Designing a minibinder for 6-carboxy-5,6,7,8-tetrahydropterin synthase

The target is 6-carboxy-5,6,7,8-tetrahydropterin synthase from Alphaproteobacteria.

Target sequence: MFEQRIKFNFDAAHELAANVTHKSPTSGQGPHRYARVHGHSFTATVILRVEALGESGWVEDFARVRGACDAAKGELDHRLLNEVEGLERPTLERLAEWIFLRLEKDLPAIKRVEVERPTLAEMAAFEPGGAIV

Starting binder: GHYYEDYQFVRSWAQHILERGEEDLKQARILLMVLRNQFGLDELEEILELFRMVGFSEKEVKKLEKMFEKVKEEEAEEASQ

Here is the predicted structure of the unmutated complex.
């Protein structure tokens, strides 16, 4: 088993799920939809694994891995995550899954994505079940 | 709590705003919402002082001021409708 890991950073905002009481006497409405927006810096770690190396001698070309990660980053970086398709309720777990599924299209050896908020030492991961060869 | 890392987020986001220029205020609107909710800052003077604290020059702060003034003007127009 051989493994590669690549990290990328992005900054993004998210709106907290409104556990909102619409009956709050003081709550505003209309254009204040974003009243509960929080911003964080994130680090994503992308993990690729193969059972054996081919003629290349690597799991995957790092330039290809970086290119795919840059594309995924471009969809997340400096965005309100709630507006990204598939991230309407953006938890760390859903973010890890979203990144995995986005990168799987380009990186067939991808096995796991970890997403952390470095300042909180909190991490969540997505690794599809052991249906793999 | 996490002032150091929160300041890095603000600096990074504001730098991104400056690099894009004034063509699209969406990034400035998002940052203003974060500043209000996460930092408790809504007064323009306090926001600009934060930008100085995280290392922006007076020239950069003046550009950000104009953008945030425009955002607040747009909010006021929206609220009047």

All structures and binding effects here are predictions from modelled interfaces, not measurements.

What does p.Glu5Val + p.His16Tyr do to the starting binder? Predicted affinity is higher. In the binder's opening loop, Val5 gives up the glutamate's contact with target Thr119. On helix 1, Tyr16 rests against target His78 as the histidine did, perhaps offering a broader ring. Neither substitution can be credited alone, and both enter the working design.

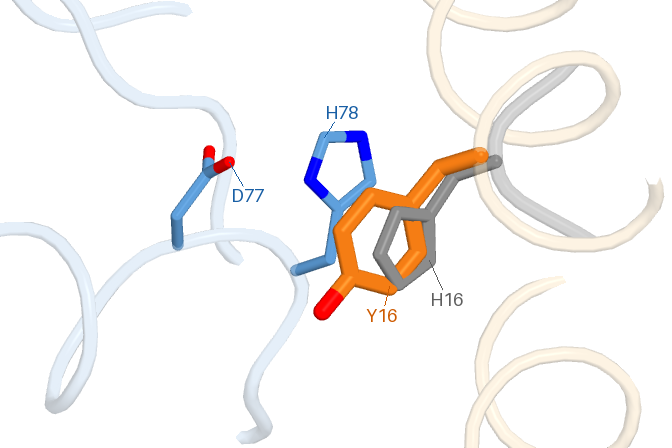
The site of p.His16Tyr beside Asp77 and His78, with the old side chain gray, the new one orange and target residues blue. The close-ups each come from a single predicted structure, whose polar contacts are dashed; some don't hold up in repeat predictions, and the text doesn't count them.

How does p.Trp13Gln + p.Tyr16Pro + p.Gln38Leu fare? It is expected to hurt badly, leaving no reliable pose. Binder Trp13 had covered target Asp11, Ala12, His78 and Arg79, while Gln38 on helix 2 hydrogen-bonded to the backbone of target Gly39. The design removes two rings and that bonding group, and proline probably disrupts helix 1.

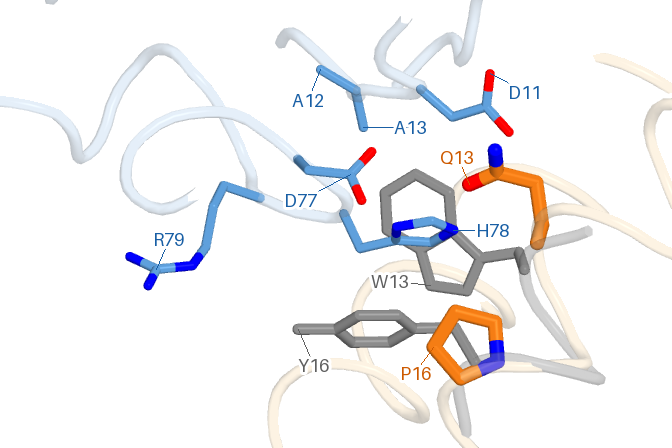
p.Trp13Gln + p.Tyr16Pro laid onto the earlier pose, near target Asp11, Ala12, His78 and Arg79.

What about p.Gln27His, on helix 2? It comes out ahead in the prediction and is carried forward. In the working design the glutamine only grazes target His78 and Arg79, whereas the histidine hydrogen-bonds to the His78 backbone. Its rigid ring may hold a donor in place better than a flexible amide does.

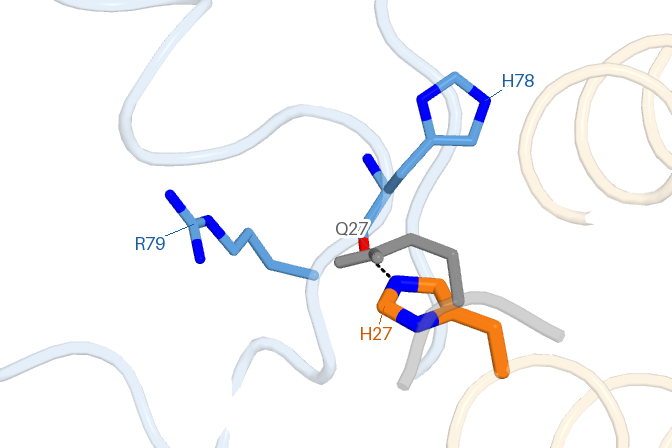
p.Gln27His with target His78 and Arg79.

What happens with p.Asp6Ser + p.Trp13Arg? Predicted binding is much weaker, and the binder finds no convincing placement. Its Asp6 had hydrogen-bonded to target Thr119, and its Trp13 had lain against target Ala12, Ala13 and His78. Arginine probably suits those small nonpolar side chains poorly, though either substitution could contribute.

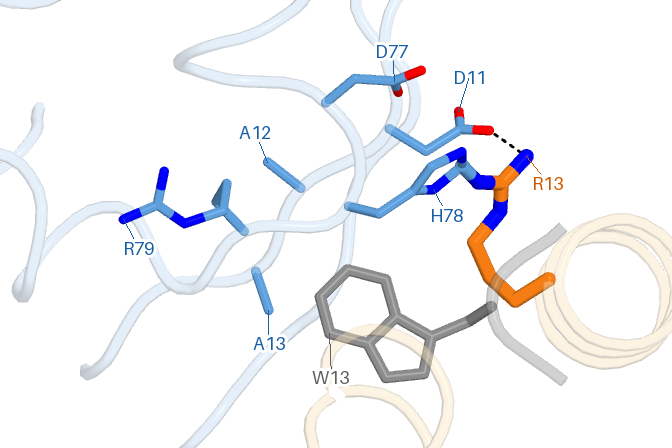
p.Trp13Arg with target Ala12, Ala13, His78 and Arg79.

Where does p.Asp6Glu + p.Lys26Pro lead? This design is expected to be a weaker binder. Glu6 keeps the charge but loses the hydrogen bond to target Thr119, suggesting that length matters. Pro26, on helix 2, loses both the lysine's packing against target Tyr34 and its salt bridge to target Glu83.

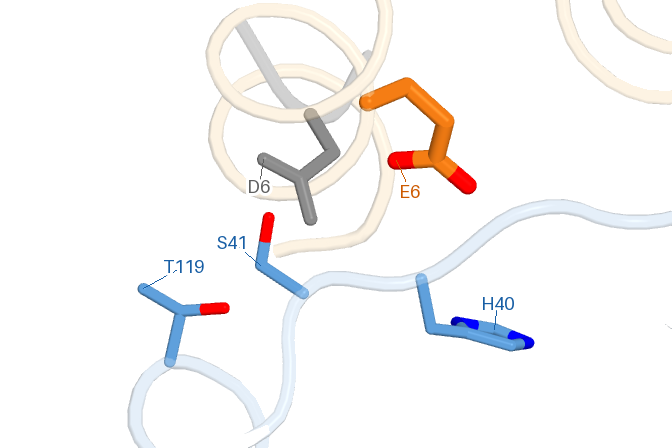
p.Asp6Glu with target His40, Ser41 and Thr119.

Does p.Met33Ile make a difference? Predicted affinity is essentially unchanged, so the methionine stays. Both side chains reach from helix 2 to target Tyr34 and Ala35, and isoleucine also meets Val37. This patch seems to accept either hydrophobic shape.

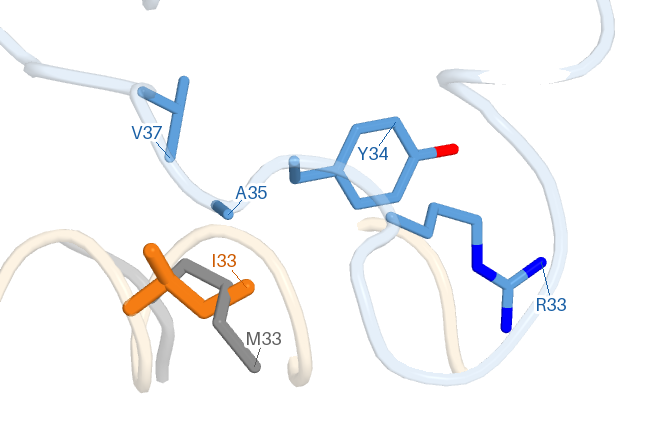
p.Met33Ile with target Tyr34, Ala35 and Val37.

What is the effect of p.Lys26Leu + p.His27Asn? The pair falls behind in the prediction. Leucine cannot form a salt bridge with target Glu83 and also leaves target Tyr34. The shorter Asn27 merely brushes target His78, without the backbone hydrogen bond. With two polar links gone from helix 2, the binder shifts.

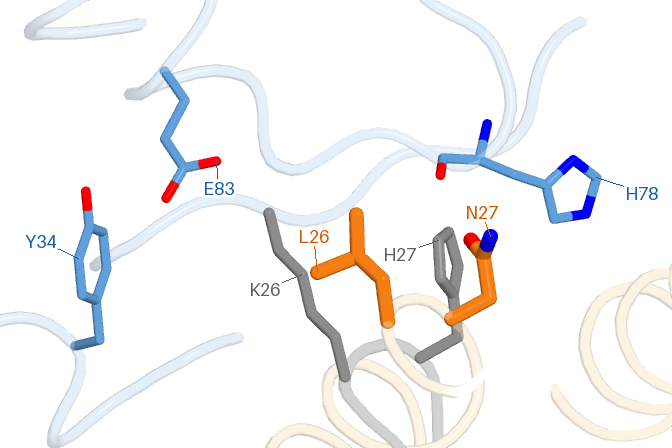
p.Lys26Leu + p.His27Asn with target Tyr34, His78 and Glu83.

How does p.His27Ser + p.Glu74Ile compare? It is expected to hurt. Binder Ser27 appears too short to bond with the backbone of target His78, and Ile74 on helix 4 drops the glutamate's salt bridge to target Arg33. Binder Ser12 also loses its hydrogen bonds to target His78.

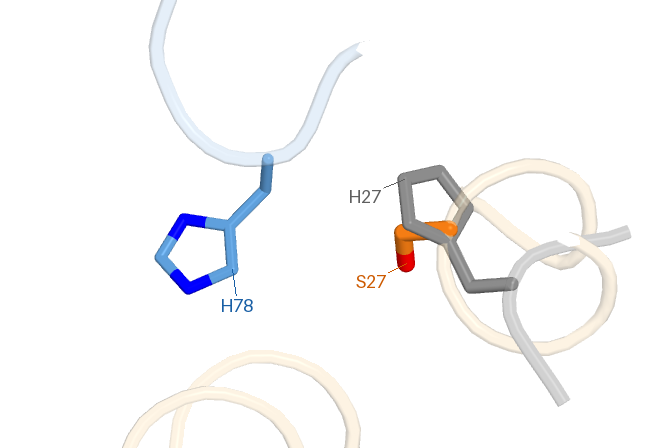
p.His27Ser with target His78.

What comes of p.Phe9Leu + p.Ile30Ala? Predicted binding is weaker. On helix 1, Phe9 lay over target Gly39 and His40; leucine keeps Gly39 but trades His40 for Asp11. On helix 2, position 30 moves from target Tyr34 to Arg79 and Leu80 as the pose changes. The smaller side chains may fill the original spaces less well.

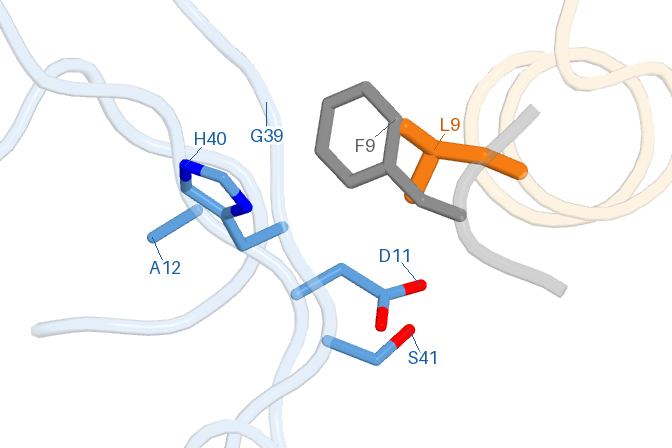
p.Phe9Leu with target Asp11, Gly39 and His40.

And p.Ser12Gln + p.Ile30Val? Predicted affinity is far lower. On helix 1, Ser12 hydrogen-bonded to both Asp11 and His78 of the target, but glutamine holds only Asp11. Binder Val30 loses target Tyr34, the pose shifts, and the salt bridge to target Glu83 breaks. The longer glutamine may crowd a close approach, though its share is uncertain.

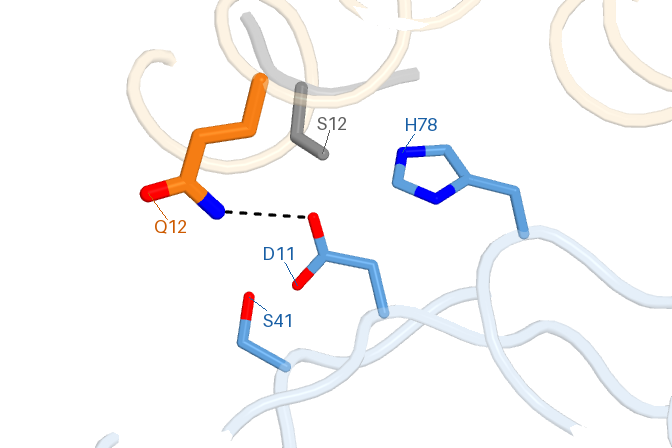
p.Ser12Gln with target Asp11, Ser41 and His78.

What does p.Trp13Leu do by itself? It lands far behind in the prediction, with no dependable pose. Leucine is hydrophobic too, but apparently cannot replace the broad, flat indole spanning target Ala12, Ala13 and His78. This lone substitution shows how heavily the modelled interface depends on the tryptophan.

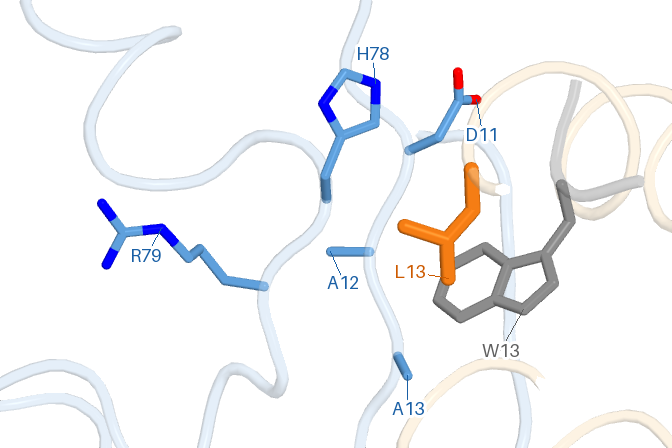
p.Trp13Leu with target Ala12, Ala13 and His78.

How does p.Trp13Tyr + p.Lys26Tyr + p.Glu78Val turn out? It is expected to be a much weaker binder, and the pose moves. Binder Tyr13 packs against target His78 and bonds to its backbone, but leaves both alanines. Binder Tyr26 replaces the salt bridge to target Glu83 with a hydrogen bond. On helix 4, Val78 loses target Gly30, Pro31 and Arg33. The new bonds apparently cannot offset these losses.

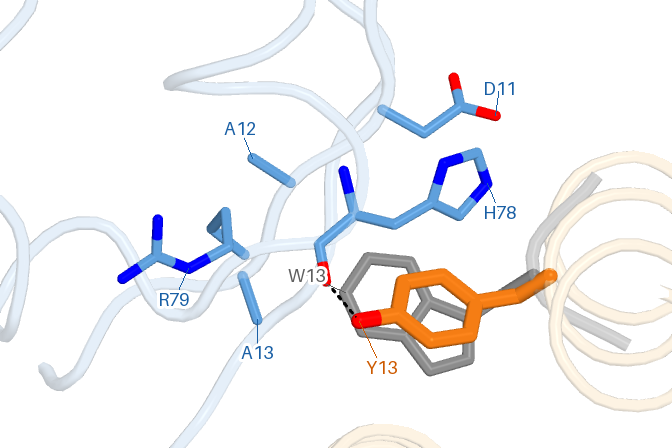
p.Trp13Tyr with target Ala12, Ala13 and His78.

What follows from p.Tyr16His + p.His27Ser? Predicted affinity is lower. Binder His16 still leans on target His78, but Ser27 again misses that residue's backbone, and the binder shifts. Each substitution plausibly loosens the hold on this target loop.

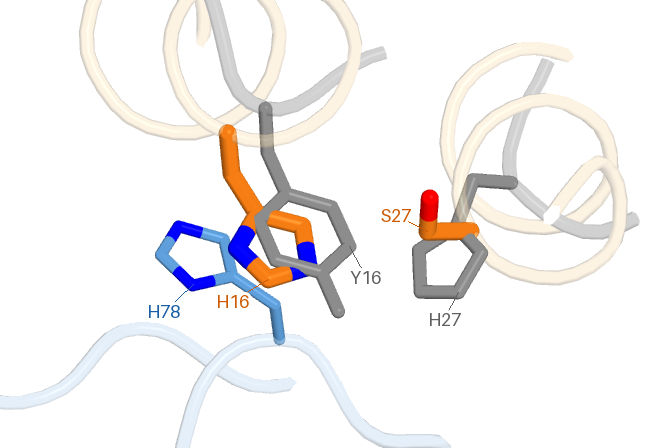
p.Tyr16His + p.His27Ser with target His78.

How is p.Ser12His received? It is expected to hurt. The histidine hydrogen-bonds to target Asp11 and packs against it, and the binder backbone still bonds to target His78. The serine's side-chain bond to His78 is lost, however, as it was with glutamine. A small hydroxyl seems better suited to linking the two partners.

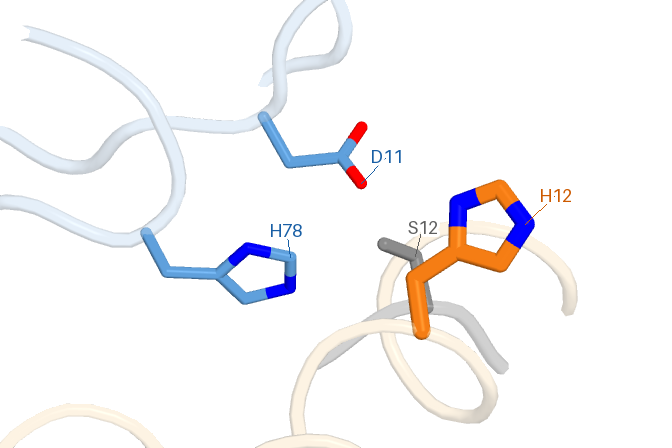
p.Ser12His with target Asp11 and His78.

What about p.Arg29Glu + p.Phe39Tyr + p.Glu78Arg? Predicted binding is stronger, and all three join the working design. On helix 2, Glu29 gives up bonds to the backbone of target Gly30 and Pro31, but removes a positive charge beside target Arg33 while still packing there and on Tyr34. Binder Tyr39 only skims target Gly39. Binder Arg78 bonds to the target Pro31 backbone, yet swaps a salt bridge with Arg33 for like-charge proximity. Charge alone therefore does not explain the gain.

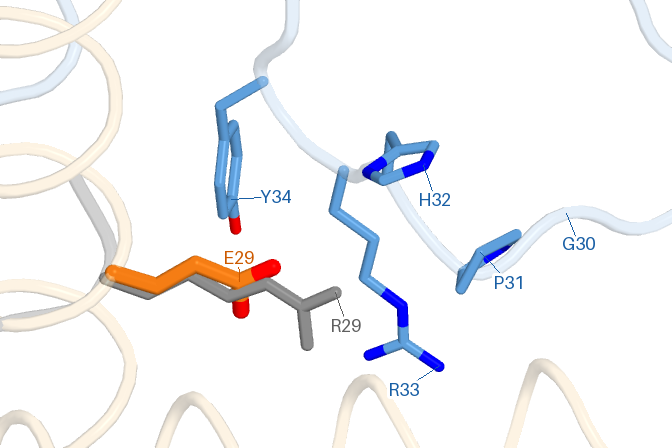
p.Arg29Glu with target Gly30, Pro31, Arg33 and Tyr34.

Does p.Glu75Val matter? It comes out level in the prediction and is not kept. The glutamate on helix 4 hardly reaches target Pro31, whereas valine nestles against Pro31 and His32. Extra packing on this loop brings no evident benefit.

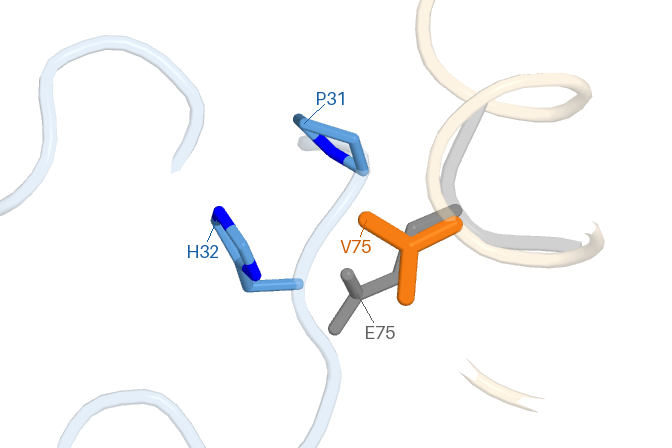
p.Glu75Val with target Pro31 and His32.

What does p.Ala79Ser + p.Gln81Met change? The pair is expected to bind more weakly. Binder Ala79 sat against target Pro31, which the more polar serine scarcely touches. The binder's terminal residue makes no lasting contact in either form. The loss may reflect poorer packing, or the vanished hydrogen bond between binder Gln8 and target Asp11.

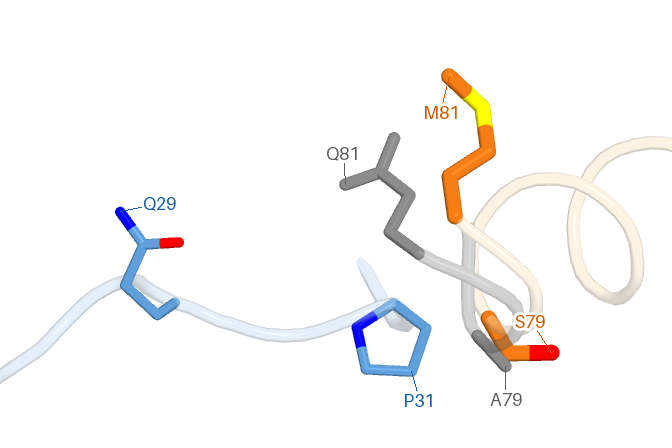
p.Ala79Ser + p.Gln81Met with target Gln29 and Pro31.

How does p.Tyr4Pro + p.Val5Ile perform? It is expected to help, and becomes the working design. Binder Tyr4 only grazed target Thr119, but proline packs against Thr119 and Leu120, with Ile5 lightly touching Thr119. Binder Tyr3 now also reaches target His38 and Leu120. Proline may stiffen the opening loop in a useful shape, although the two substitutions are not separated.

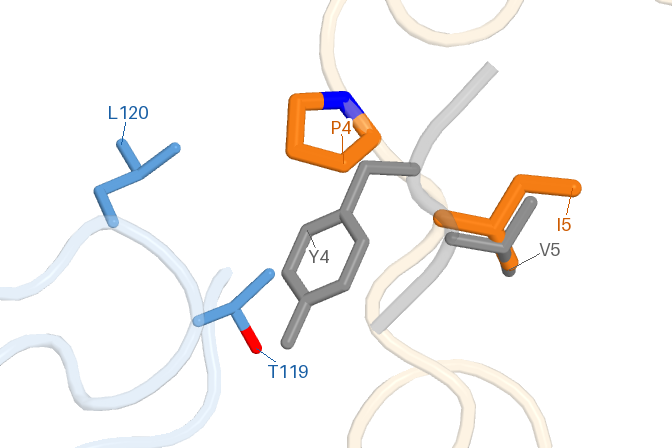
p.Tyr4Pro + p.Val5Ile with target Thr119 and Leu120.

What happens with p.Glu75Tyr? Predicted binding is much weaker. In the working design, Glu75 now packs against target His32 and hydrogen-bonds to it, while tyrosine makes no stable contact. Far away, binder Pro4 and Asp6 also lose some packing. Since valine was tolerated earlier, the ring's bulk may be the problem, but the contacts do not fully explain so large a drop.

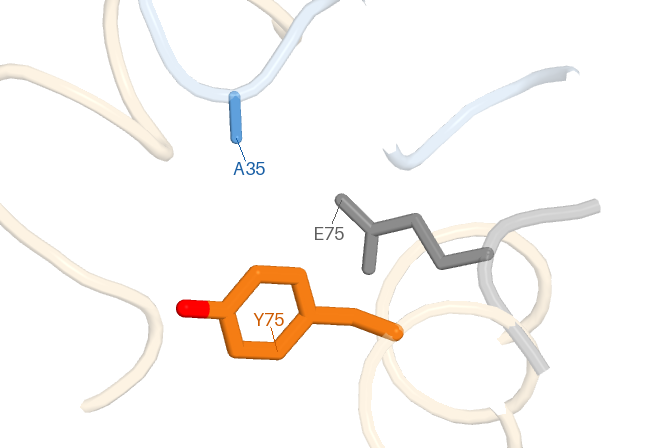
p.Glu75Tyr near target Ala35, with the old binder laid onto the new pose.

The best design overall combines p.Tyr4Pro + p.Glu5Ile + p.His16Tyr + p.Gln27His + p.Arg29Glu + p.Phe39Tyr + p.Glu78Arg. It is expected to be a far stronger binder than the starting one, and its interface is modelled with confidence.

Final sequence: GHYPIDYQFVRSWAQYILERGEEDLKHAEILLMVLRNQYGLDELEEILELFRMVGFSEKEVKKLEKMFEKVKEEEAERASQ

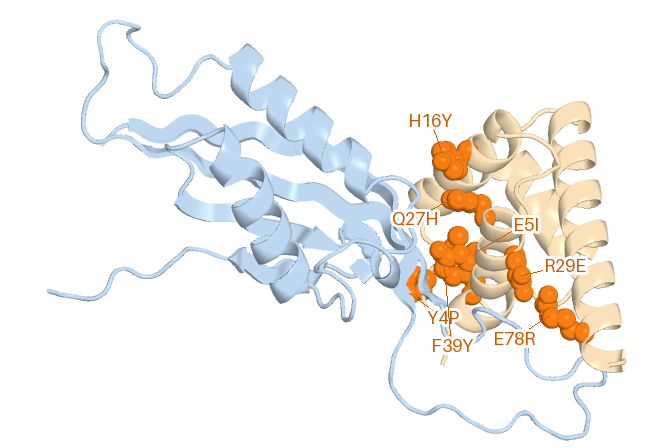
The whole final complex, with the target pale blue, the binder pale orange and side chains that differ from the start as orange spheres.

What does this target want from a binder? Most clearly, the predictions favor tryptophan at binder position 13, across target Ala12, Ala13, His78 and Arg79. Around it they favor a small hydroxyl at 12, linking target Asp11 and His78, and histidine at 27, bonding to the His78 backbone.

Other preferences rest on combined substitutions and are less certain. On helix 1 they are aromatic rings at 9, over target Gly39 and His40, and at 16, against target His78. Helix 2 does well with lysine at 26 for target Glu83, glutamate at 29 for target Arg33, and isoleucine at 30 for target Tyr34. In the opening loop, proline at 4 suits target Thr119 and Leu120, and a short acid at 6 bonds to target Ser41 and Thr119.

Binder position 33 accepts methionine or isoleucine. The predictions argue against replacing binder Trp13, enlarging Ser12, shortening His27 or placing tyrosine at 75, and designs with proline at 16 or 26 also fall behind.